The target was ribosome-binding factor A from the Terrabacteria group, and the binder was a nanobody. Residues are numbered sequentially along each chain as shown.

Target sequence: MRWWRLKMPKSRNLSRNESLMLRHLSEIISYKVGDPSLGLATVSAVELTRDYSYAKVYISFLGDGDVEAKMEILNNASGFIRHELSQKMNIRKTPELRFIYDDTFERVAKLDELLKRTKK

Starting nanobody: QVQLVESGGGSVQAGGSLRLSCAASGRTSNIFYMAWFRQAPGKERENVAVIFSKVPRTYYAESVKGRFTISRDNAKNTVYLQMNSLKPEDTAVYYCAAYVYPDEDSSVARAYTYWGQGTQVTVSS

Folding the sequences together gives this model.
């Protein structure tokens, strides 16, 4: 019945802005957040709301360390990160950033190791 | 979309040196950084070194600073890890990784980490 509305893809402009945000956030976090306790944080995905009010920013960390403490560093720097992002984006409204821990890297590495062992 | 092939692993006595290479192929234009990781038996995979594609920046784990050097040959899309003053604690499978962000016009705002197959490094006492 209303099937044509249920499967509509994101607008091209929204998807492009999400991809640009991912690129800019990766650079801002890697180059400009100066807390050495953060280590190397990797932006794996960005999900921007249609009204640009919020962006979910999925973060994973490479190496050991207290994930909760590292997430706190990012949250405390969110205003700085948002300001830097606003300087790089050509959009009316810079979203509030919501950092979400993504443990996919760790789970995939463990799965790959298990799969290599089971192929014998 | 990115393939990574490591080489240069092997066995060496403590105090010796090895040089690892990682050749990247495929769609390499969006590589943000390349990295070396290692995993010893019974331990989690850990970052060893990182080199960024477009800026002269590197990072090293504290345990390898002063002994290991990461470098890049951009013309060959190849990253190297020069490992000097090797210790038995450096024994591990070493993996090359590439962090790749999406094209600007991608319909998917997701970055991917691509991994090589790993190369064994064994350091004897």
């Amino acid at each position: 019945m209303r099937w044509w509305r249920l499967k509509m893809p994101k607008s091209r402009n929204l998807s492009r802005n999400e991809s640009l945000m991912l690129r800019h956030l990766s650079e801002i976090i890697s180059y400009k957040v100066g807390d050495p306790s953060l280590g190397l944080a990797t932006v794996s995905a960005v999900e921007l709301t249609r009204d640009y009010s919020y962006a979910k920013v999925y973060i994973s960390f490479l190496g050991d360390g207290d994930v909760e403490a590292k997430m706190e560093i990012l949250n405390n720097a969110s205003g700085f990160i948002r300001h830097e992002l606003s300087q790089k984006m050509n959009i009316r409204k810079t979203p509030e950033l919501r950092f979400i821990y993504d443990d996919t890297f760790e789970r995939v590495a463990k799965l790959d190791e298990l799969l290599k062992r089971t192929k014998k | 979309q990115v393939q990574l092939v490591e080489s240069g692993g092997g066995s060496v006595q403590a105090g010796g040196s090895l040089r690892l290479s990682c050749a990247a192929s495929g769609r390499t234009s969006n590589i943000f950084y390349m990295a070396w990781f290692r995993q010893a038996p019974g331990k989690e995979r850990e970052n060893v070194a990182v080199i960024f594609s477009k800026v002269p920046r590197t990072y090293y784990a504290e345990s390898v600073k002063g002994r290991f050097t990461i470098s890049r040959d951009n013309a060959k899309n190849t990253v190297y890890l020069q490992m000097n003053s090797l210790k038995p604690e450096d024994t591990a499978v070493y993996y090359c990784a590439a962090y790749v962000y999406p094209d600007e016009d991608s319909s998917v705002a997701r970055a991917y980490t691509y991994w090589g197959q790993g190369t064994q490094v064994t350091v004897s006492s």

Both the structures and the effects on binding described here were computed from models, and none has been tested by experiment.

## Candidate 1: Phe32→Trp

Phe32, in the first binding loop (CDR1), packed against Ser26, Glu27, Ser30 and Tyr31 of the target. The mutation exchanged one aromatic ring for a larger one. The Phe32→Trp change was predicted to hurt binding, and the incumbent kept Phe32. Trp32 still met Ser26, Glu27 and Tyr31 but lost Ser30. The larger ring probably fitted this helical surface less well.

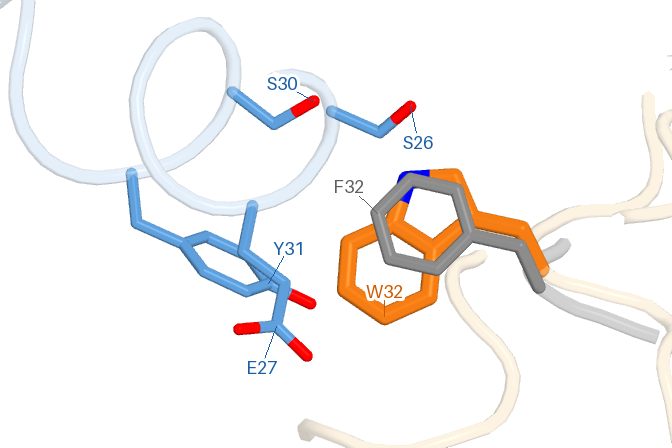
Close-up of Phe32→Trp beside target residues Ser26, Glu27, Ser30 and Tyr31 (old side chain gray, new one orange, target blue). The close-ups each come from a single predicted structure, whose polar contacts are dashed; only those that persist from model to model count as bonds in the text.

## Candidate 2: Tyr99→Leu with Ala111→Trp

Both mutations lay in the third loop (CDR3). Tyr99 packed on the target's Thr42 and Val43, and its side chain hydrogen-bonded to Ser26 and to the backbone of Val43. Ala111 packed on Leu22 and Ser44 and paired with Ser44 backbone to backbone. Modelled in complex with the target, the double variant was seemingly a far weaker binder, and it was set aside. The binder shifted in its pose. Leu99 only grazed Thr42, while Trp111 spread over Leu22, Ser26, Thr42 and Ser44. Tyr33 lost its contacts with Thr42 and Leu62, and Ala109 its backbone pairing with Val46. Leucine cannot form the tyrosine's hydrogen bonds, and the bulk of tryptophan may have forced the shift; the pair does not separate the two effects.

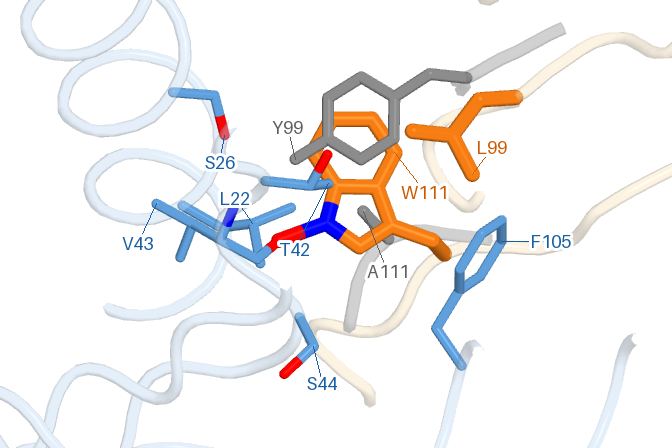
Close-up of Tyr99→Leu and Ala111→Trp near target residues Leu22, Ser26, Thr42, Val43, Ser44 and Phe105.

## Candidate 3: Tyr99→Asn with Ser106→Arg

Starting again from the unchanged incumbent, this candidate replaced Tyr99 with a small polar residue and Ser106, whose backbone hydrogen-bonded to the target's Ser19, with a long charged one. The predicted affinity showed a steep decline from the incumbent, which stood. The model could not place this variant reliably, so no new contacts can be read from it. Loss of the aromatic ring at 99 is a plausible contributor, but Arg106 may have been equally to blame.

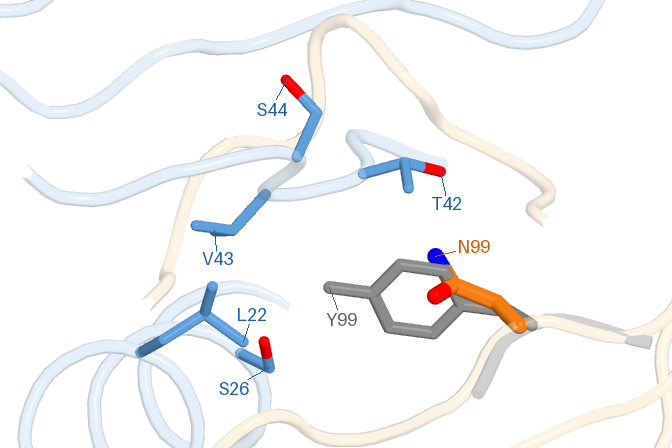
Close-up of Tyr99→Asn, laid onto the earlier design's pose, with target residues Leu22, Ser26, Thr42, Val43 and Ser44.

## Candidate 4: Pro102→Ser

Pro102, in CDR3, packed on Ser19 and Leu22 of the target, and its backbone hydrogen-bonded to Arg23. For the Pro102→Ser variant, predicted affinity stayed level with that of the incumbent, and proline was retained. Ser102 made only slight contact with Arg23, and Glu104 lost its packing on Leu20 and Arg23. In exchange, the binder's Tyr101 gained Leu22 and Ser26, which may have made up for the losses.

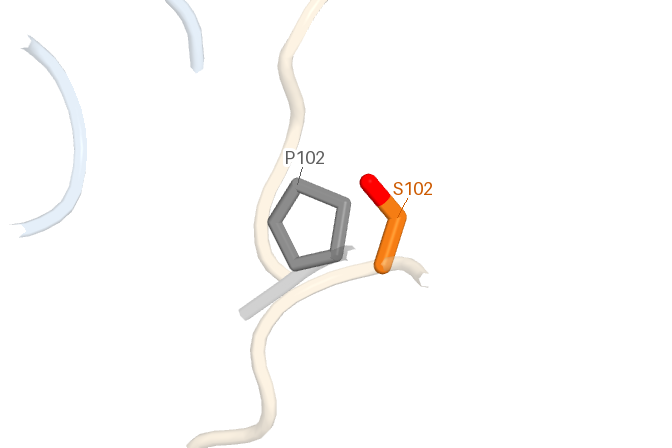
Close-up of Pro102→Ser, with the old binder laid onto the new pose and no target residue near enough to be drawn.

## Candidate 5: Tyr33→Asn with Ala109→Ser

Tyr33, in CDR1, hydrogen-bonded to the target's Thr42 and packed on Leu62. Ala109, in CDR3, packed on Glu18 and paired with the backbone of Val46. With both mutations in place, the binder's engagement with the target was predicted to be impaired, and neither was kept. Asn33 held no steady contact, whereas Ser109 kept its neighbour's contacts and added a hydrogen bond to Glu18. Elsewhere, Glu104 lost Arg23 and Ser106 lost its bond to Ser19. A small polar side chain probably filled the space beside Leu62 poorly, though the pairing leaves this unproven.

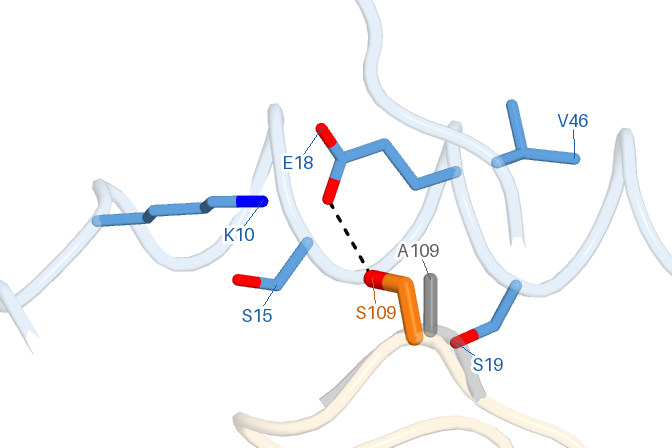
Close-up of Ala109→Ser near target residues Lys10, Ser15, Glu18, Ser19 and Val46.

## Candidate 6: Pro102→Val

Position 102 was changed again, this time to a branched, apolar residue in place of the proline that touched Ser19, Leu22 and Arg23. After Pro102→Val, the predicted affinity was lower, and Pro102 stayed. Val102 merely brushed Arg23. As with serine, Tyr101 gained Leu22, but here Asn30 also lost its hydrogen bond to Arg23 and Ser106 its bond to Ser19. The lost polar contacts may explain why valine fared worse than serine.

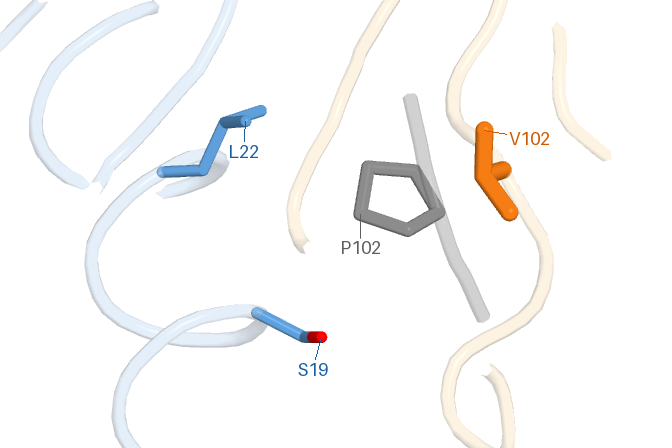
Close-up of Pro102→Val beside target residues Ser19 and Leu22.

## Candidate 7: Phe52→Tyr with Tyr101→Phe

Phe52, in the second loop (CDR2), packed on Ser30 and Tyr31 of the target; Tyr101, in CDR3, packed on Arg23. One mutation added a hydroxyl and the other removed one. The double change was predicted to help binding, and both mutations were carried into a new incumbent. Tyr52 kept the same two neighbours, while Phe101 reached Leu22 and Ser26 as well as Arg23. Arg57 gained a hydrogen bond to the backbone of Ser30, although Ser106 lost its bond to Ser19. A wholly apolar ring probably suited Leu22, but the gain cannot be assigned to either mutation alone.

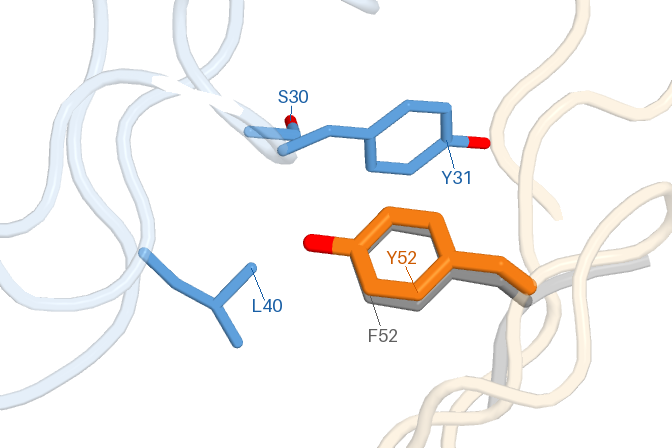
Close-up of Phe52→Tyr beside target residues Ser30, Tyr31 and Leu40.

## Candidate 8: Val108→Pro

Val108, in CDR3, had no steady contact with the target. Modelled in complex, the proline variant was seemingly no different as a binder, and valine remained. Pro108 likewise touched nothing steadily. Nearby, Asp103 gained a backbone hydrogen bond to Ser19 and Asp105 a salt bridge with Arg12, while Arg57 lost its bond to Ser30. These shifts may have cancelled out.

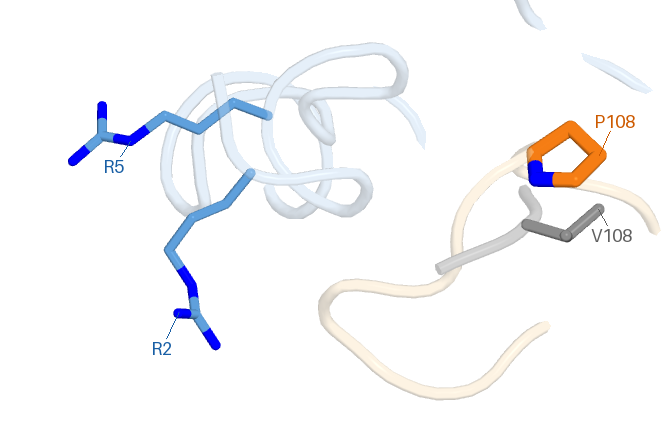
Close-up of Val108→Pro with target residues Arg2 and Arg5.

## Candidate 9: Phe101→Trp with Ala111→Tyr

Phe101 packed on the target's Leu22, Arg23 and Ser26; Ala111 now packed on Leu22 and kept its backbone pairing with Ser44. Both received larger aromatic side chains. The predicted affinity fell far below that of the incumbent, which was left unchanged. Trp101 kept its contacts and added Glu27. Tyr111 packed on Thr42, Val43 and Ser44, but Tyr99 lost Thr42 and its hydrogen bond to the backbone of Val43. Bulk at 111 probably crowded out Tyr99, though Trp101 may have contributed.

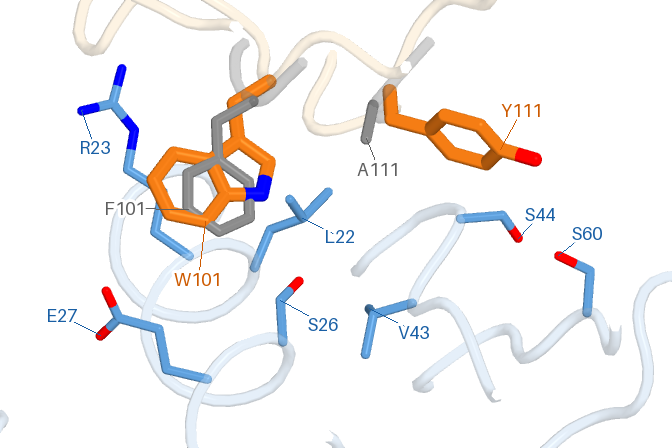
Close-up of Phe101→Trp and Ala111→Tyr among target residues Leu22, Arg23, Ser26, Glu27, Val43, Ser44 and Ser60.

## Candidate 10: Tyr52→His with Phe101→His

Histidine replaced both Tyr52, which packed on Ser30 and Tyr31, and Phe101, which packed on Leu22, Arg23 and Ser26. For this variant, predicted affinity fell relative to the incumbent, and neither histidine was adopted. His52 kept only Tyr31. His101 kept Leu22 and Arg23 and hydrogen-bonded to Ser26, while Arg57 lost its bond to Ser30. The smaller, more polar rings probably packed less favourably, but the two positions were not separated.

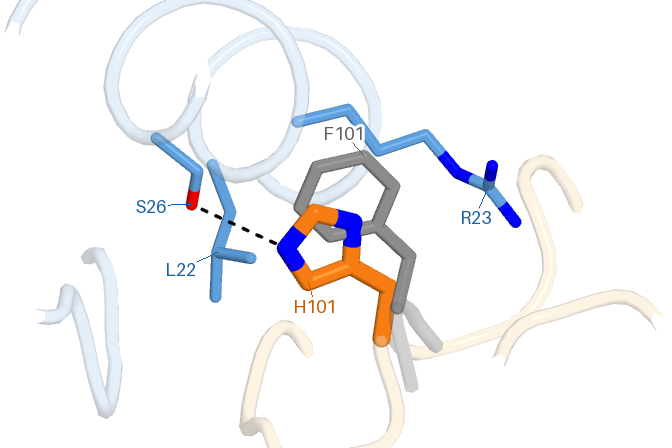
Close-up of Phe101→His beside target residues Leu22, Arg23 and Ser26.

## Candidate 11: Phe101→Leu with Ser106→Gly

Phe101 was changed to an apolar residue without a ring, and Ser106, which only skimmed Ser15 and Ser19, to glycine. Taking on this pair was predicted to impair the binder's engagement with the target, so both original residues stayed. Leu101 packed on Arg23 alone; Gly106 remained loosely near Ser15, Arg16 and Ser19. Losing the broad aromatic face at 101 is the likelier cause, though not an isolated one.

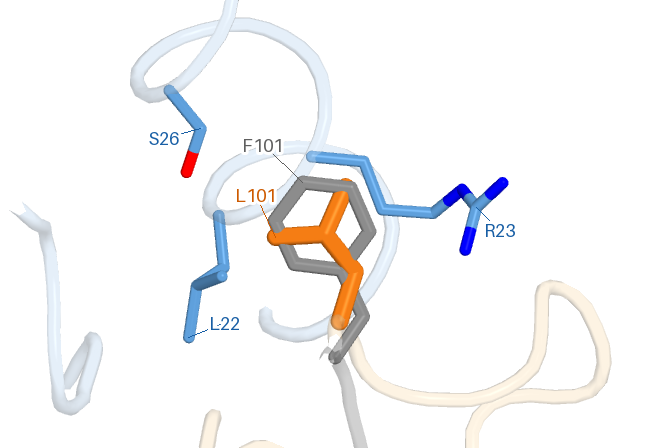
Close-up of Phe101→Leu beside target residues Leu22, Arg23 and Ser26.

## Candidate 12: Tyr33→Phe

Tyr33 still hydrogen-bonded to the target's Thr42 and packed on Leu62. This single mutation removed only its hydroxyl. After Tyr33→Phe, the predicted affinity was higher, and Phe33 joined the incumbent. It packed on Leu40, Thr42 and Leu62, and Tyr99 regained its hydrogen bond to Ser26, although Arg57 lost Ser30. An apolar ring between two leucines probably repaid the lost hydrogen bond.

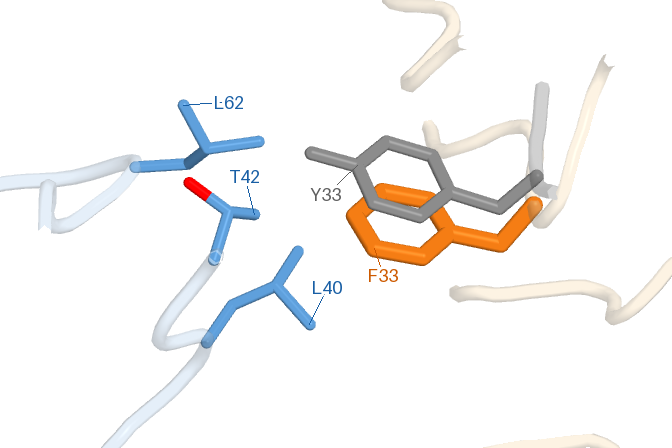
Close-up of Tyr33→Phe beside target residues Leu40, Thr42 and Leu62.

## Candidate 13: Asp105→Ser

Asp105, in CDR3, had no steady contact with the target. The change to serine was predicted to be neutral for binding, and aspartate was retained. Ser105 also made no steady contact, which fits a position that contributes little directly.

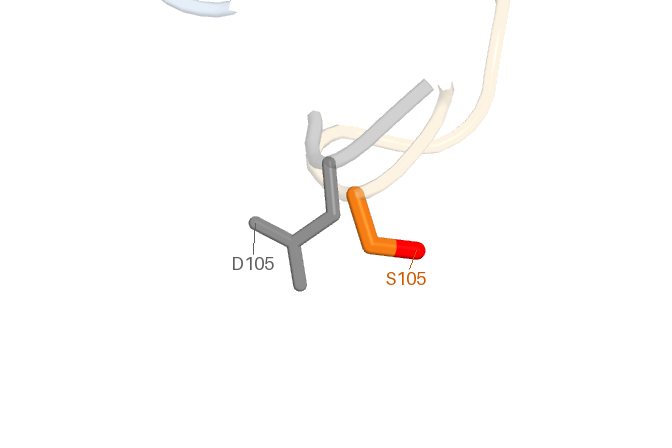
Close-up of Asp105→Ser, with no target residue near enough to be drawn.

## Candidate 14: Glu104→Asp

Glu104, in CDR3, lay loosely against Arg16, Ser19 and Arg23 of the target. Modelled in complex, the aspartate variant was seemingly no different as a binder, and glutamate stayed. Asp104 formed a salt bridge with Arg23, but Arg110 lost its packing on Ala45. The negative charge was preserved, which may be why little changed.

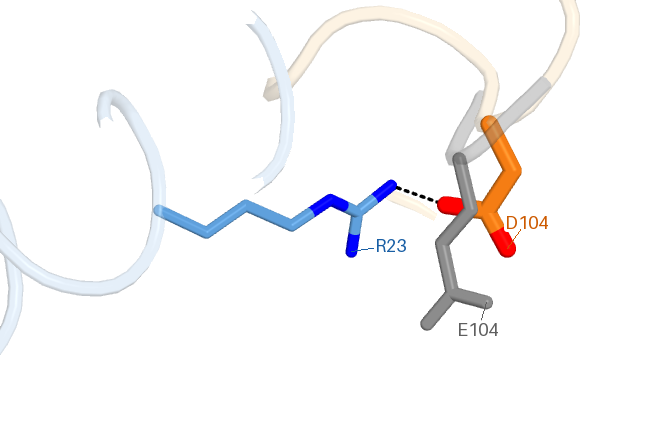
Close-up of Glu104→Asp beside target residue Arg23.

## Candidate 15: Ser29→Asp with Ser106→Gly

Ser29, in CDR1, had no steady contact, and Ser106 only skimmed Ser15 and Ser19. The predicted affinity showed no departure from the incumbent, which kept both serines. Asp29 touched nothing steadily, and Gly106 stayed near Ser15, Arg16 and Ser19. Glu104 gained a salt bridge with Arg23, while Ala109 lost Glu18 and its pairing with Val46. The contacts do not show why these changes balanced.

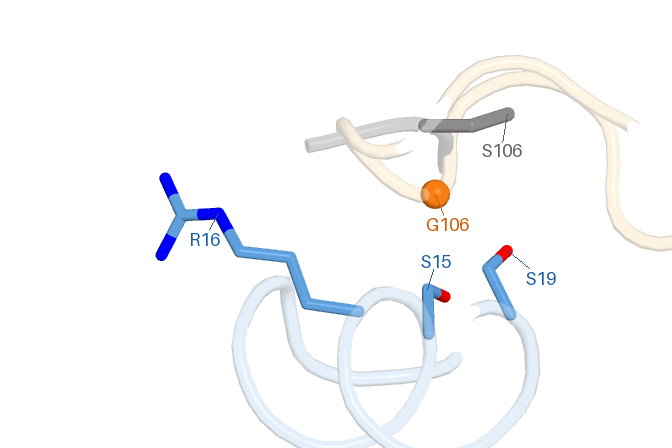
Close-up of Ser106→Gly beside target residues Ser15, Arg16 and Ser19.

## Candidate 16: Val55→His with Thr113→Trp

Val55, in CDR2, packed on the target's Tyr31, and Thr113, late in CDR3, packed on Leu62. For the double variant, predicted affinity rose relative to the incumbent, and both mutations were carried forward. His55 still packed on Tyr31. Trp113 covered Leu62 and Phe105, Phe37 also reached Phe105, and Arg57 regained its bond to Ser30, although Phe33 lost Leu40 and Leu62. The large aromatic surface at 113 probably helped, but the share owed to His55 is unknown.

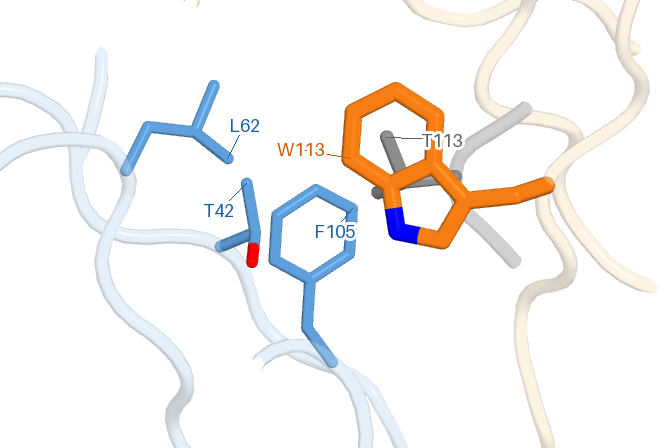
Close-up of Thr113→Trp beside target residues Thr42, Leu62 and Phe105.

## The final design

This last variant was the overall best, predicted to bind far better than the starting nanobody. It carried Tyr33→Phe, Phe52→Tyr, Val55→His, Tyr101→Phe and Thr113→Trp.

Final nanobody: QVQLVESGGGSVQAGGSLRLSCAASGRTSNIFFMAWFRQAPGKERENVAVIYSKHPRTYYAESVKGRFTISRDNAKNTVYLQMNSLKPEDTAVYYCAAYVFPDEDSSVARAYWYWGQGTQVTVSS

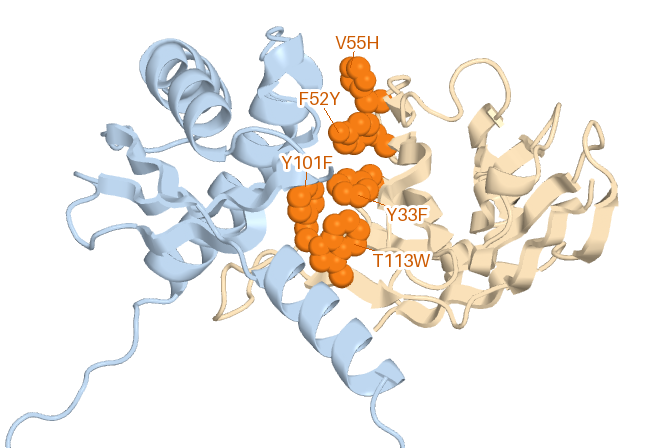
The whole final complex, with the target pale blue, the binder pale orange and the side chains that differ from the start as orange spheres.

## What this target wants from a binder

The predictions favor aromatic side chains over the target's apolar patches. Phenylalanine at 33 is the best supported, having been tested alone, and it faces Thr42 near Leu40 and Leu62. Phenylalanine at 101, against Leu22, Arg23 and Ser26, was part of a favorable pair, and pairs replacing it with tryptophan, histidine or leucine all fared worse. Tryptophan at 113, over Leu62 and Phe105, also looks favorable, though it was tested only alongside His55. At 32, phenylalanine is preferred to tryptophan.

Tyr99 is best kept for its packing and hydrogen bonding along the Thr42 to Ser44 strand, and Ala111 is best kept small beside it. Every pair that altered either residue was predicted to be far worse, although none isolated the cause. Position 102 accepts proline or serine but not valine. Positions 105 and 108, which lack steady contacts, offer little to gain from the changes tried, and at 104 either acidic residue serves near Arg23.